# Substitutions in an antibody Fv against a DUF2019 protein

A lone tryptophan, the only one in the target sequence, sat within a largely helical site on a DUF2019 domain-containing protein from Bacillota. An antibody Fv covered that site with its heavy chain (HC) and light chain (LC). All structures were modelled, and all binding effects were predicted from them rather than measured.

Target: MNKDMIELIEEFIENAIIHGKATYDGDYKRGNKAGDKLFEICQMMKENIGLAQNMLDILLCNDEPNVKIWACSIALDMGYKVIEVEKMLRKLSEMPEIGILGFDAKMILETMDKL

Starting Fv: VH: EVQLVESGGGLIQPGGSLRLSCAASGLYFEYNLMSWVRQAPGKGLEWVSVINYRGGTKYADSVKGRFTISRDNSKNTLYLQMNSLRAEDTAVYYCARYNLFRPSWGQGTLVTVSS VL: DIQMTQSPSSLSASVGDRVTITCQASQDIIYVLNWYQQKPGKAPKLLIYDAFFRGTGVPSRFSGSGSGTDFTFTISSLQPEDIATYYCQQYYSNPWTFGQGTRLEIK

Predicted structure:
């Protein structure tokens, strides 16, 4: 794993946590800045499938729910590990304390189940 | 980049039928929640229908029994079959997809129902 | 169905003004609400997701707030390119209804 990828993973993790915590601490300015960085990283991953898959193999295993949910969103777009990702989203959607993005996962999955 | 391109719009008489298509690229189509949204000239946005990856569907009351949403995952294409068209169905029809917190929209296709 | 009521229906403001648009849901939707910008002849563009967060590449002058039933969208300093119609949308429950829109014009 090269140094540049390790730094991207660390930035992804840090910013996903900040973004998710904004719903609890009210720091939406910092949360939105973190979101901007995450979208930049997501764009880099879309442009390099090999990098993206290597990063996702690590990010999907992270213990932080907000990191998992961002990683799941990217993995779904790429069609990468989608069966595993669906299982993760179902667990995340059942965690009422995860915040806004957990409800987004619940909404999508329950629509999929109930329609 | 995610791209959604609608086609199949045109001028039709009341009582007629049209089938709209939405070709998707830049995403793994199968696991996306897909919808149709319409906008009558000079009016606001109106949700029309949604389809999930398991084939579950839901419709606005104004189109139930007349419109059918479907998808062909092998062609990355979403469809809207519109039967028994009425003048009030005149609108630009947008294809949309939802991935948690990253909705994407097509540019729309115009359907005009007029004598 | 959840009704979304926007206010005002239209407004006119000068470049540099602070602009505020409100959206009221007919029931508690927590914060499951998006704001879109639509220019004539174009598809809607996501500006704010989940009441608070800016979409990809959205300028920092756009912000959102609120929870429950009352939501606010703000442009901190109006720019000429912000002429558009703005919509809120809830996706708490199908059908994912929209507000009726707010047309914004520059004086």
């Amino acid at each position: 794993m090269n140094k540049d990828m390790i730094e991207l993973i660390e930035e992804f993790i840090e910013n996903a946590i900040i973004h998710g915590k904004a719903t609890y601490d009210g720091d939406y300015k910092r949360g939105n800045k973190a979101g901007d960085k995450l979208f930049e990283i997501c764009q880099m991953m879309k442009e390099n499938i090999g990098l993206a898959q290597n990063m996702l193999d690590i990010l999907l295993c992270n213990d932080e729910p907000n990191v998992k949910i961002w990683a799941c969103s990217i993995a779904l777009d790429m069609g990468y590990k989608v069966i595993e990702v669906e299982k993760m989203l179902r667990k995340l959607s059942e965690m009422p304390e995860i915040g806004i993005l957990g409800f987004d996962a619940k909404m999508i999955l329950e629509t999929m189940d109930k329609l | 980049e995610v791209q959604l391109v609608e086609s199949g719009g045109g001028l039709i008489q009341p009582g007629g039928s049209l089938r709209l298509s939405c070709a998707a690229s830049g995403l793994y189509f199968e696991y996306n929640l897909m919808s149709w949204v319409r906008q009558a000239p000079g009016k606001g946005l109106e949700w029309v229908s949604v389809i999930n990856y398991r084939g579950g569907t839901k419709y606005a009351d104004s189109v139930k029994g007349r419109f059918t949403i479907s998808r062909d995952n092998s062609k990355n294409t979403l469809y809207l079959q519109m039967n028994s068209l009425r003048a009030e169905d005149t609108a630009v029809y947008y294809c949309a997809r939802y991935n948690l917190f990253r909705p994407s929209w097509g540019q729309g296709t115009l359907v005009t129902v007029s004598s | 169905d959840i009704q979304m009521t926007q206010s005002p229906s239209s407004l006119s403001a000068s470049v540099g003004d602070r602009v505020t648009i409100t959206c009221q849901a007919s029931q508690d939707i927590i914060y499951v609400l998006n704001w879109y910008q639509q220019k004539p002849g174009k598809a809607p563009k996501l500006l704010i997701y989940d009441a608070f967060f800016r979409g990809t590449g959205v300028p920092s002058r756009f912000s959102g707030s609120g929870s429950g039933t009352d939501f606010t969208f703000t442009i901190s300093s109006l720019q000429p390119e912000d002429i558009a119609t703005y919509y809120c949308q809830q996706y708490y429950s199908n059908p994912w209804t929209f507000g009726q829109g707010t047309r914004l014009e520059i004086k």

Numbering runs sequentially along each chain. Antibody residues carry HC or LC, and all others belong to the target.

## HC Phe101Gly and LC Arg54Phe

Predicted binding strength for this mutant was far lower than for the starting design. HC Phe101 had rested against Trp70, Ser73 and Leu101, while LC Arg54 had formed a salt bridge with Asp36. No reliable pose emerged, and losing either the ring or the charge could have been responsible.

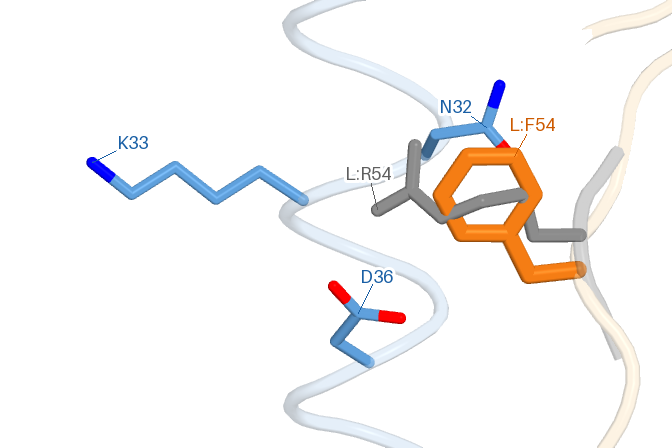
LC Arg54Phe, laid onto the earlier pose, with the old side chain gray, the new one orange and target Asn32, Lys33 and Asp36 blue. In every panel, a dashed line is a polar contact in that particular model; the discussion ignores those that don't recur across predictions.

## HC Arg54Lys

This mutant's modelled binding paralleled the running best, which stayed unchanged. The CDR-H2 arginine had formed salt bridges with Glu86 and Asp113, whereas lysine only grazed Met112 and Asp113. Those bridges perhaps added little overall, given the like charge of nearby Arg90.

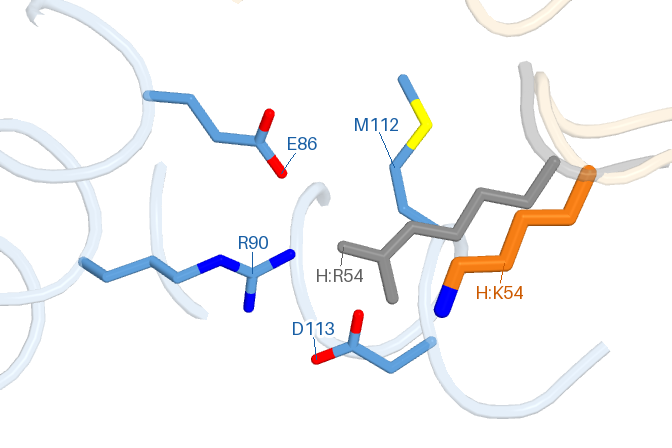
HC Arg54Lys beside target Glu86, Arg90, Met112 and Asp113.

## HC Gly56Ser

The predicted outcome of HC Gly56Ser for target engagement was a loss. Glycine had scarcely reached Leu115, while serine lay against Lys114 and Leu115 and hydrogen-bonded to the latter's backbone. These added contacts did not explain the decline, though CDR-H2 may have needed glycine's flexibility.

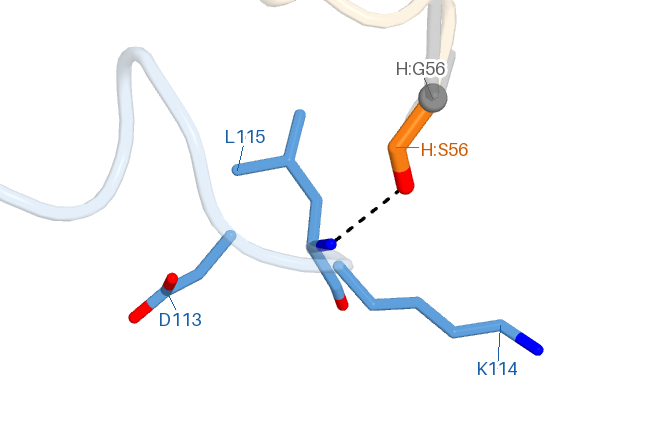
HC Gly56Ser with target Asp113, Lys114 and Leu115.

## HC Tyr28Lys with LC Ile30Pro, Val32Ile and Arg54Lys

These substitutions left computed affinity far lower. HC Tyr28 had lain against Met78 and Gly79, LC Ile30 and LC Val32 against Phe103, and LC Arg54 had paired with Asp36. The mutant could not be placed with confidence, and no single cause could be separated.

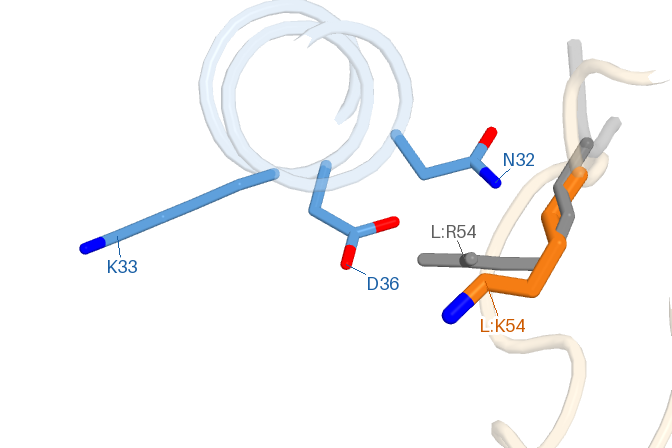
LC Arg54Lys near target Asn32, Lys33 and Asp36.

## LC Phe52Ile and Phe53Gln

With this CDR-L2 pair, predicted binding was sharply down against the running best. LC Phe53 had nestled among target His19, Ala22, Thr23 and Tyr28. Glutamine hydrogen-bonded to His19 and Thr23 but gave up Ala22 and Tyr28, while LC Ile52 lost Ile100 and a backbone hydrogen bond to Asn32. The new polar bonds apparently could not offset those losses.

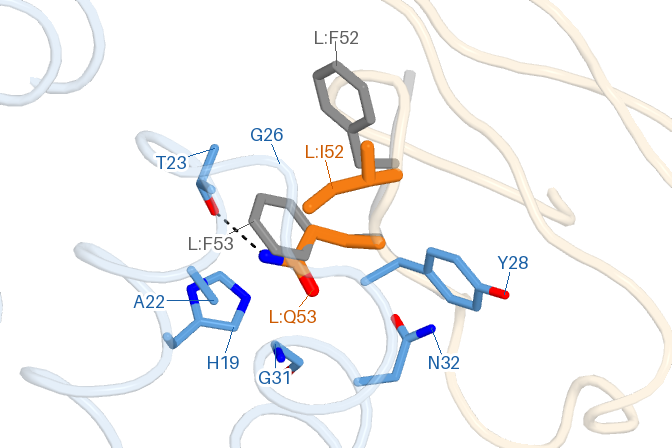
LC Phe52Ile and Phe53Gln among target His19, Ala22, Thr23, Tyr28 and Asn32.

## HC Asn52Ile and LC Asp50Ala

Modelled binding strength for this mutant seemed lower than for the running best. HC Asn52 had hydrogen-bonded to the backbone of Thr111 and Met112, which isoleucine's side chain could not do. LC Ala50 removed a like charge near Asp104 but also lost contact with Ile100. Any relief from repulsion was apparently outweighed.

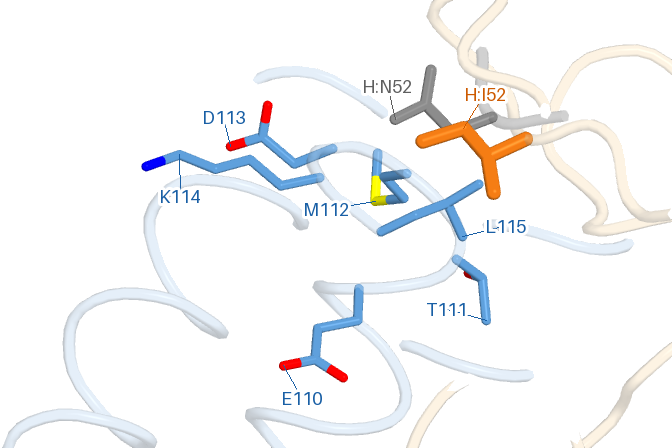
HC Asn52Ile beside the target stretch from Glu110 to Leu115.

## HC Arg102Gln and LC Tyr91Val

This mutant's predicted binding outperformed the running best, and both substitutions were carried forward. In CDR-H3, HC Arg102 had bonded to Ser73 and Asp77 but sat close to positively charged Lys46. Glutamine gave up those bonds, stayed against Phe39 and hydrogen-bonded to Lys46. LC Val91 lost the tyrosine's hydrogen bond to Asp104 and only brushed Met107. Turning a repulsion into a hydrogen bond plausibly helped, although neither substitution was tested alone.

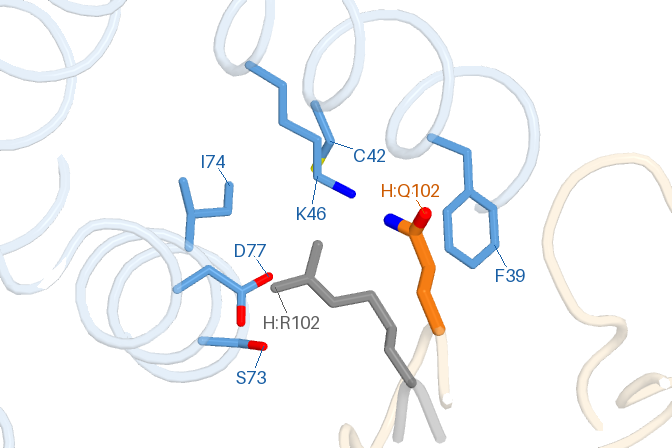
HC Arg102Gln with target Phe39, Lys46, Ser73 and Asp77.

## HC Tyr28Val and Arg54Lys with LC Phe52Ser and Asn94Tyr

These substitutions left expected affinity higher, and the mutant became the running best. In CDR-L3, LC Tyr94 hydrogen-bonded to Glu110 and leaned on Leu115, both barely within the asparagine's reach. HC Lys54 kept the Glu86 salt bridge without arginine's closeness to Arg90. LC Ser52 preserved the contacts with target Tyr28 and Asn32, while HC Val28 stayed on Met78 but lost a backbone hydrogen bond to Asp77. Longer reach and reduced repulsion may both have contributed.

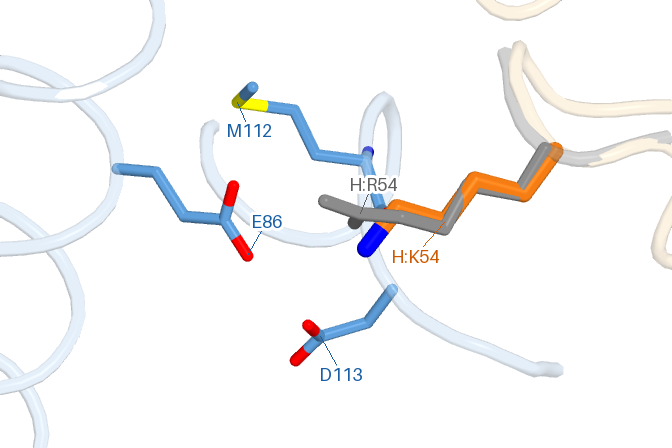
HC Arg54Lys with target Glu86, Met112 and Asp113.

## LC Phe53Gln

With LC Phe53Gln alone, computed binding fell far below the running best. Glutamine hydrogen-bonded to Thr23 but lost the ring's contacts with target His19, Ala22 and Tyr28. This isolated change suggested that the patch rewarded a fitted aromatic surface far more than a hydrogen bond.

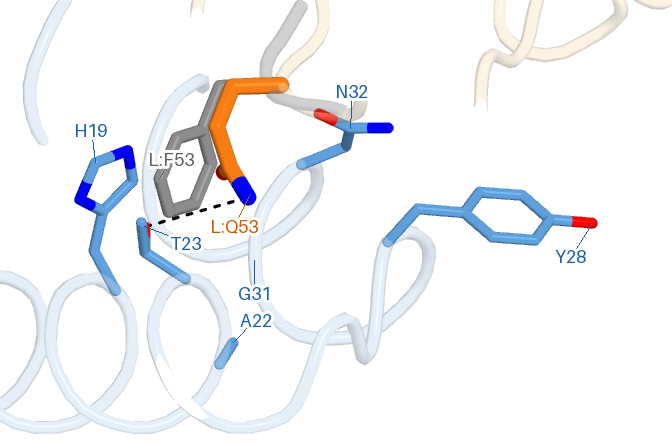
LC Phe53Gln facing target His19, Ala22, Thr23 and Tyr28.

## HC Leu100Asp and LC Gly55Leu

The predicted outcome of this pair was a large loss of binding. HC Leu100 had rested on Asp104 and Ile108, and LC Gly55 had just reached Phe39. Aspartate would presumably have been repelled by Asp104, and the new leucine might have crowded CDR-L2, but there was no dependable pose to confirm either.

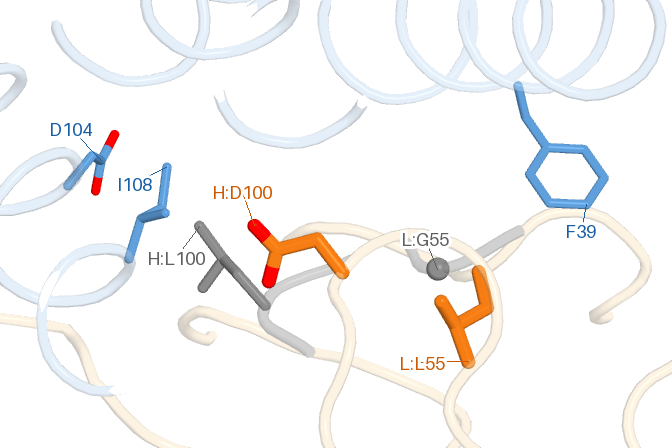
HC Leu100Asp and LC Gly55Leu with target Phe39, Asp104 and Ile108.

## HC Lys54Met, Lys58Val and Leu100Phe with LC Ile30Val

Expected binding strength for this mutant was far lower than for the running best. Its placement was uncertain, but methionine could not have kept the Glu86 salt bridge, and phenylalanine may have been too bulky beside Ile108. HC Lys58 had lain against Leu115, whereas LC Ile30 no longer had a steady partner.

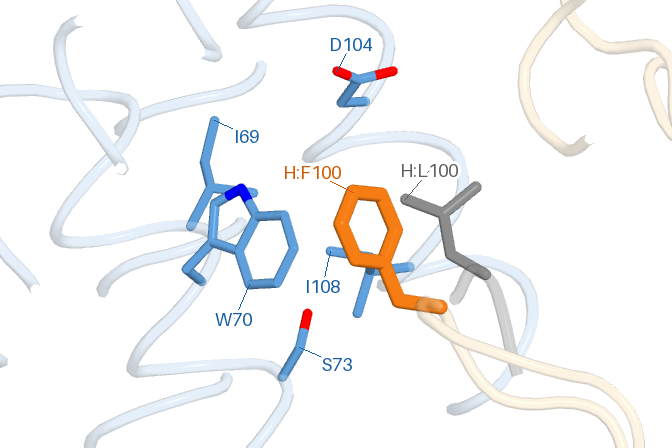
HC Leu100Phe near target Ile69, Trp70, Ser73, Asp104 and Ile108.

## LC Ser52Asp

This mutant's modelled binding underperformed the running best. Like serine, aspartate touched target Tyr28 and bonded through its backbone to Asn32, so the contacts offered no explanation. Partly burying a charge may have carried a cost.

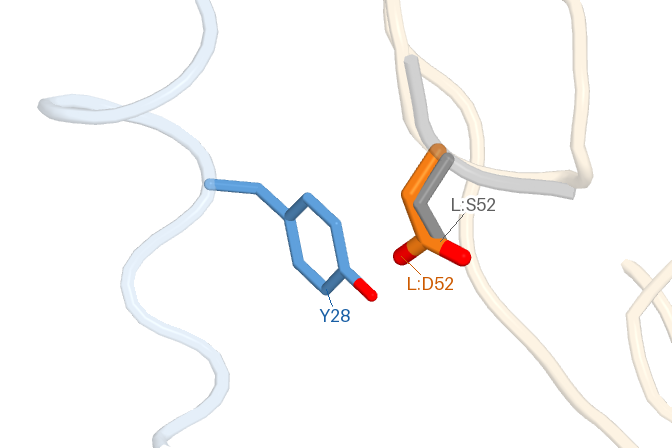
LC Ser52Asp beside target Tyr28.

## HC Tyr53Ala

The computed outcome of HC Tyr53Ala for target engagement was an improvement, and the substitution was kept. In the running best, the tyrosine's only steady contact had been a backbone-to-backbone hydrogen bond with Thr111, which alanine preserved. Elsewhere, HC Leu33 gained contact with Glu110 and HC Asn99 lost its bond to Asp77. Removing an idle ring may have let CDR-H2 settle more comfortably.

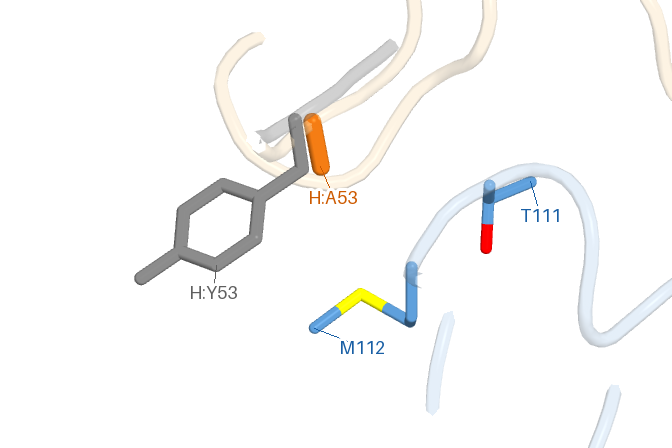
HC Tyr53Ala next to target Thr111 and Met112.

## HC Tyr31Phe, Lys54Arg and Gln102Leu with LC Tyr31Lys

These substitutions left predicted affinity far lower. The Fv shifted, taking HC position 31 from Gly79 and Val82 to Cys42, and HC position 54 from Glu86 and Met112 to Leu76 and Asp77. HC Leu102 could not hydrogen-bond to Lys46, and LC Lys31 lost Ile100. Arginine had been tolerated at HC 54 before, so the other substitutions seemed likelier causes.

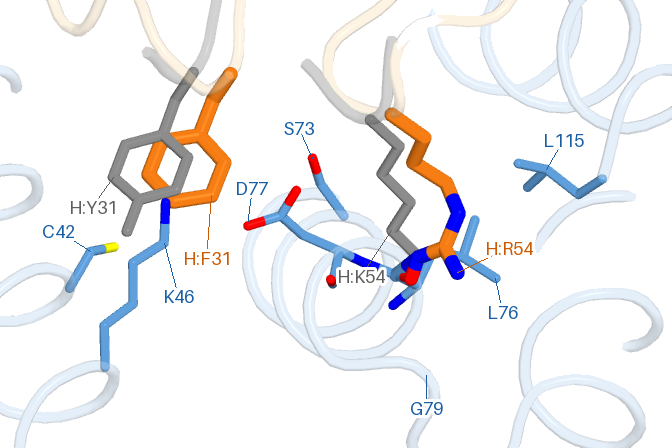
HC Lys54Arg and Tyr31Phe, with the old binder laid onto the new pose, near target Cys42, Leu76, Asp77 and Gly79.

## HC Asn99Val with LC Tyr31Arg, Phe53Trp and Tyr94Phe

With these substitutions, modelled binding was steeply down against the running best. LC Phe94 lacked the hydroxyl that had bonded to Glu110. LC Trp53 kept the phenylalanine's partners and added Gly31 and Asn32, but LC Tyr49 lost its hydrogen bond to His19, perhaps through crowding. HC Val99 remained marginal and LC Arg31 still touched Ile100. The lost hydrogen bonds may have mattered more than the added surface.

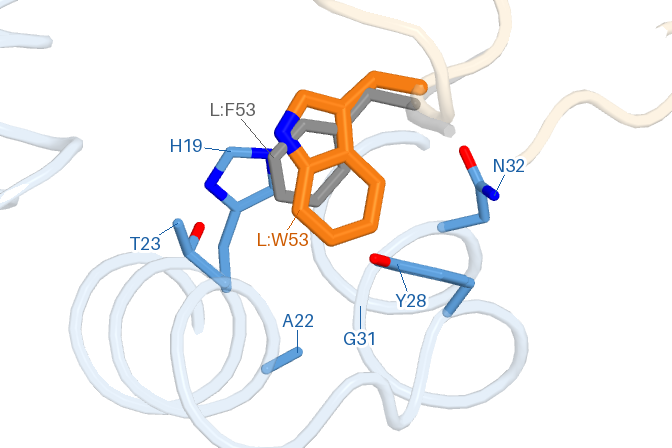
LC Phe53Trp among target His19, Ala22, Thr23, Tyr28, Gly31 and Asn32.

## HC Val28Ile and Tyr98Lys with LC Tyr49His and Tyr92Trp

Predicted binding strength for this mutant was far lower than for the running best. HC Lys98 traded contact with Met107 for a salt bridge to Glu110, and LC His49 lost the tyrosine's bond to His19. HC Ile28 stayed on Met78, and LC Trp92 newly reached Phe103 and Met107. LC Phe53 also slipped from target Tyr28, suggesting that the new contacts did not repay disturbing that patch.

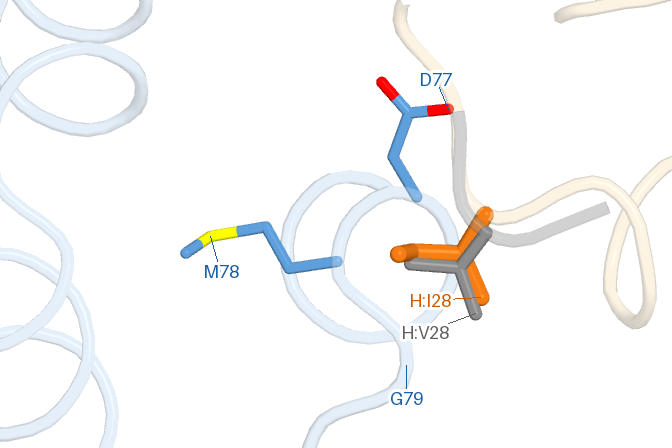
HC Val28Ile with target Asp77, Met78 and Gly79.

## The overall best design

The best design carried HC Tyr28Val, Tyr53Ala, Arg54Lys and Arg102Gln with LC Phe52Ser, Tyr91Val and Asn94Tyr. Its predicted binding was far better than the starting design's, and its interface was modelled with confidence.

Final Fv: VH: EVQLVESGGGLIQPGGSLRLSCAASGLVFEYNLMSWVRQAPGKGLEWVSVINAKGGTKYADSVKGRFTISRDNSKNTLYLQMNSLRAEDTAVYYCARYNLFQPSWGQGTLVTVSS VL: DIQMTQSPSSLSASVGDRVTITCQASQDIIYVLNWYQQKPGKAPKLLIYDASFRGTGVPSRFSGSGSGTDFTFTISSLQPEDIATYYCQQVYSYPWTFGQGTRLEIK

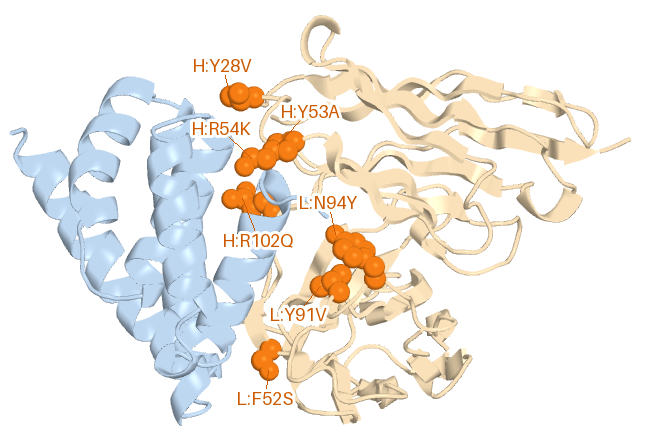
The final complex, with the target pale blue, the binder pale orange and side chains that differ from the start as orange spheres.

## What this target wants from a binder

The predictions favored well-fitted hydrophobic side chains, most clearly LC Phe53 against target His19, Ala22, Thr23 and Tyr28. HC Leu100 on Ile108 and HC Phe101 on Trp70 also appeared important, though they were changed only in combinations.

Around these, the favored designs matched the target's polar groups: positive HC Lys54, HC Arg97 and LC Arg54 met Glu86, Asp77 and Asp36 respectively, and neutral HC Gln102 met Lys46. LC Tyr49 and LC Tyr94 hydrogen-bonded to His19 and Glu110, and HC Asn52 to the target backbone. Small residues suited HC 53 and HC 56, and serine sufficed at LC 52.

The predictions disfavored glutamine at LC 53, aspartate at LC 52 and serine at HC 56, and, less certainly, charge or extra bulk at HC 100. Added contacts alone were a poor guide to predicted binding.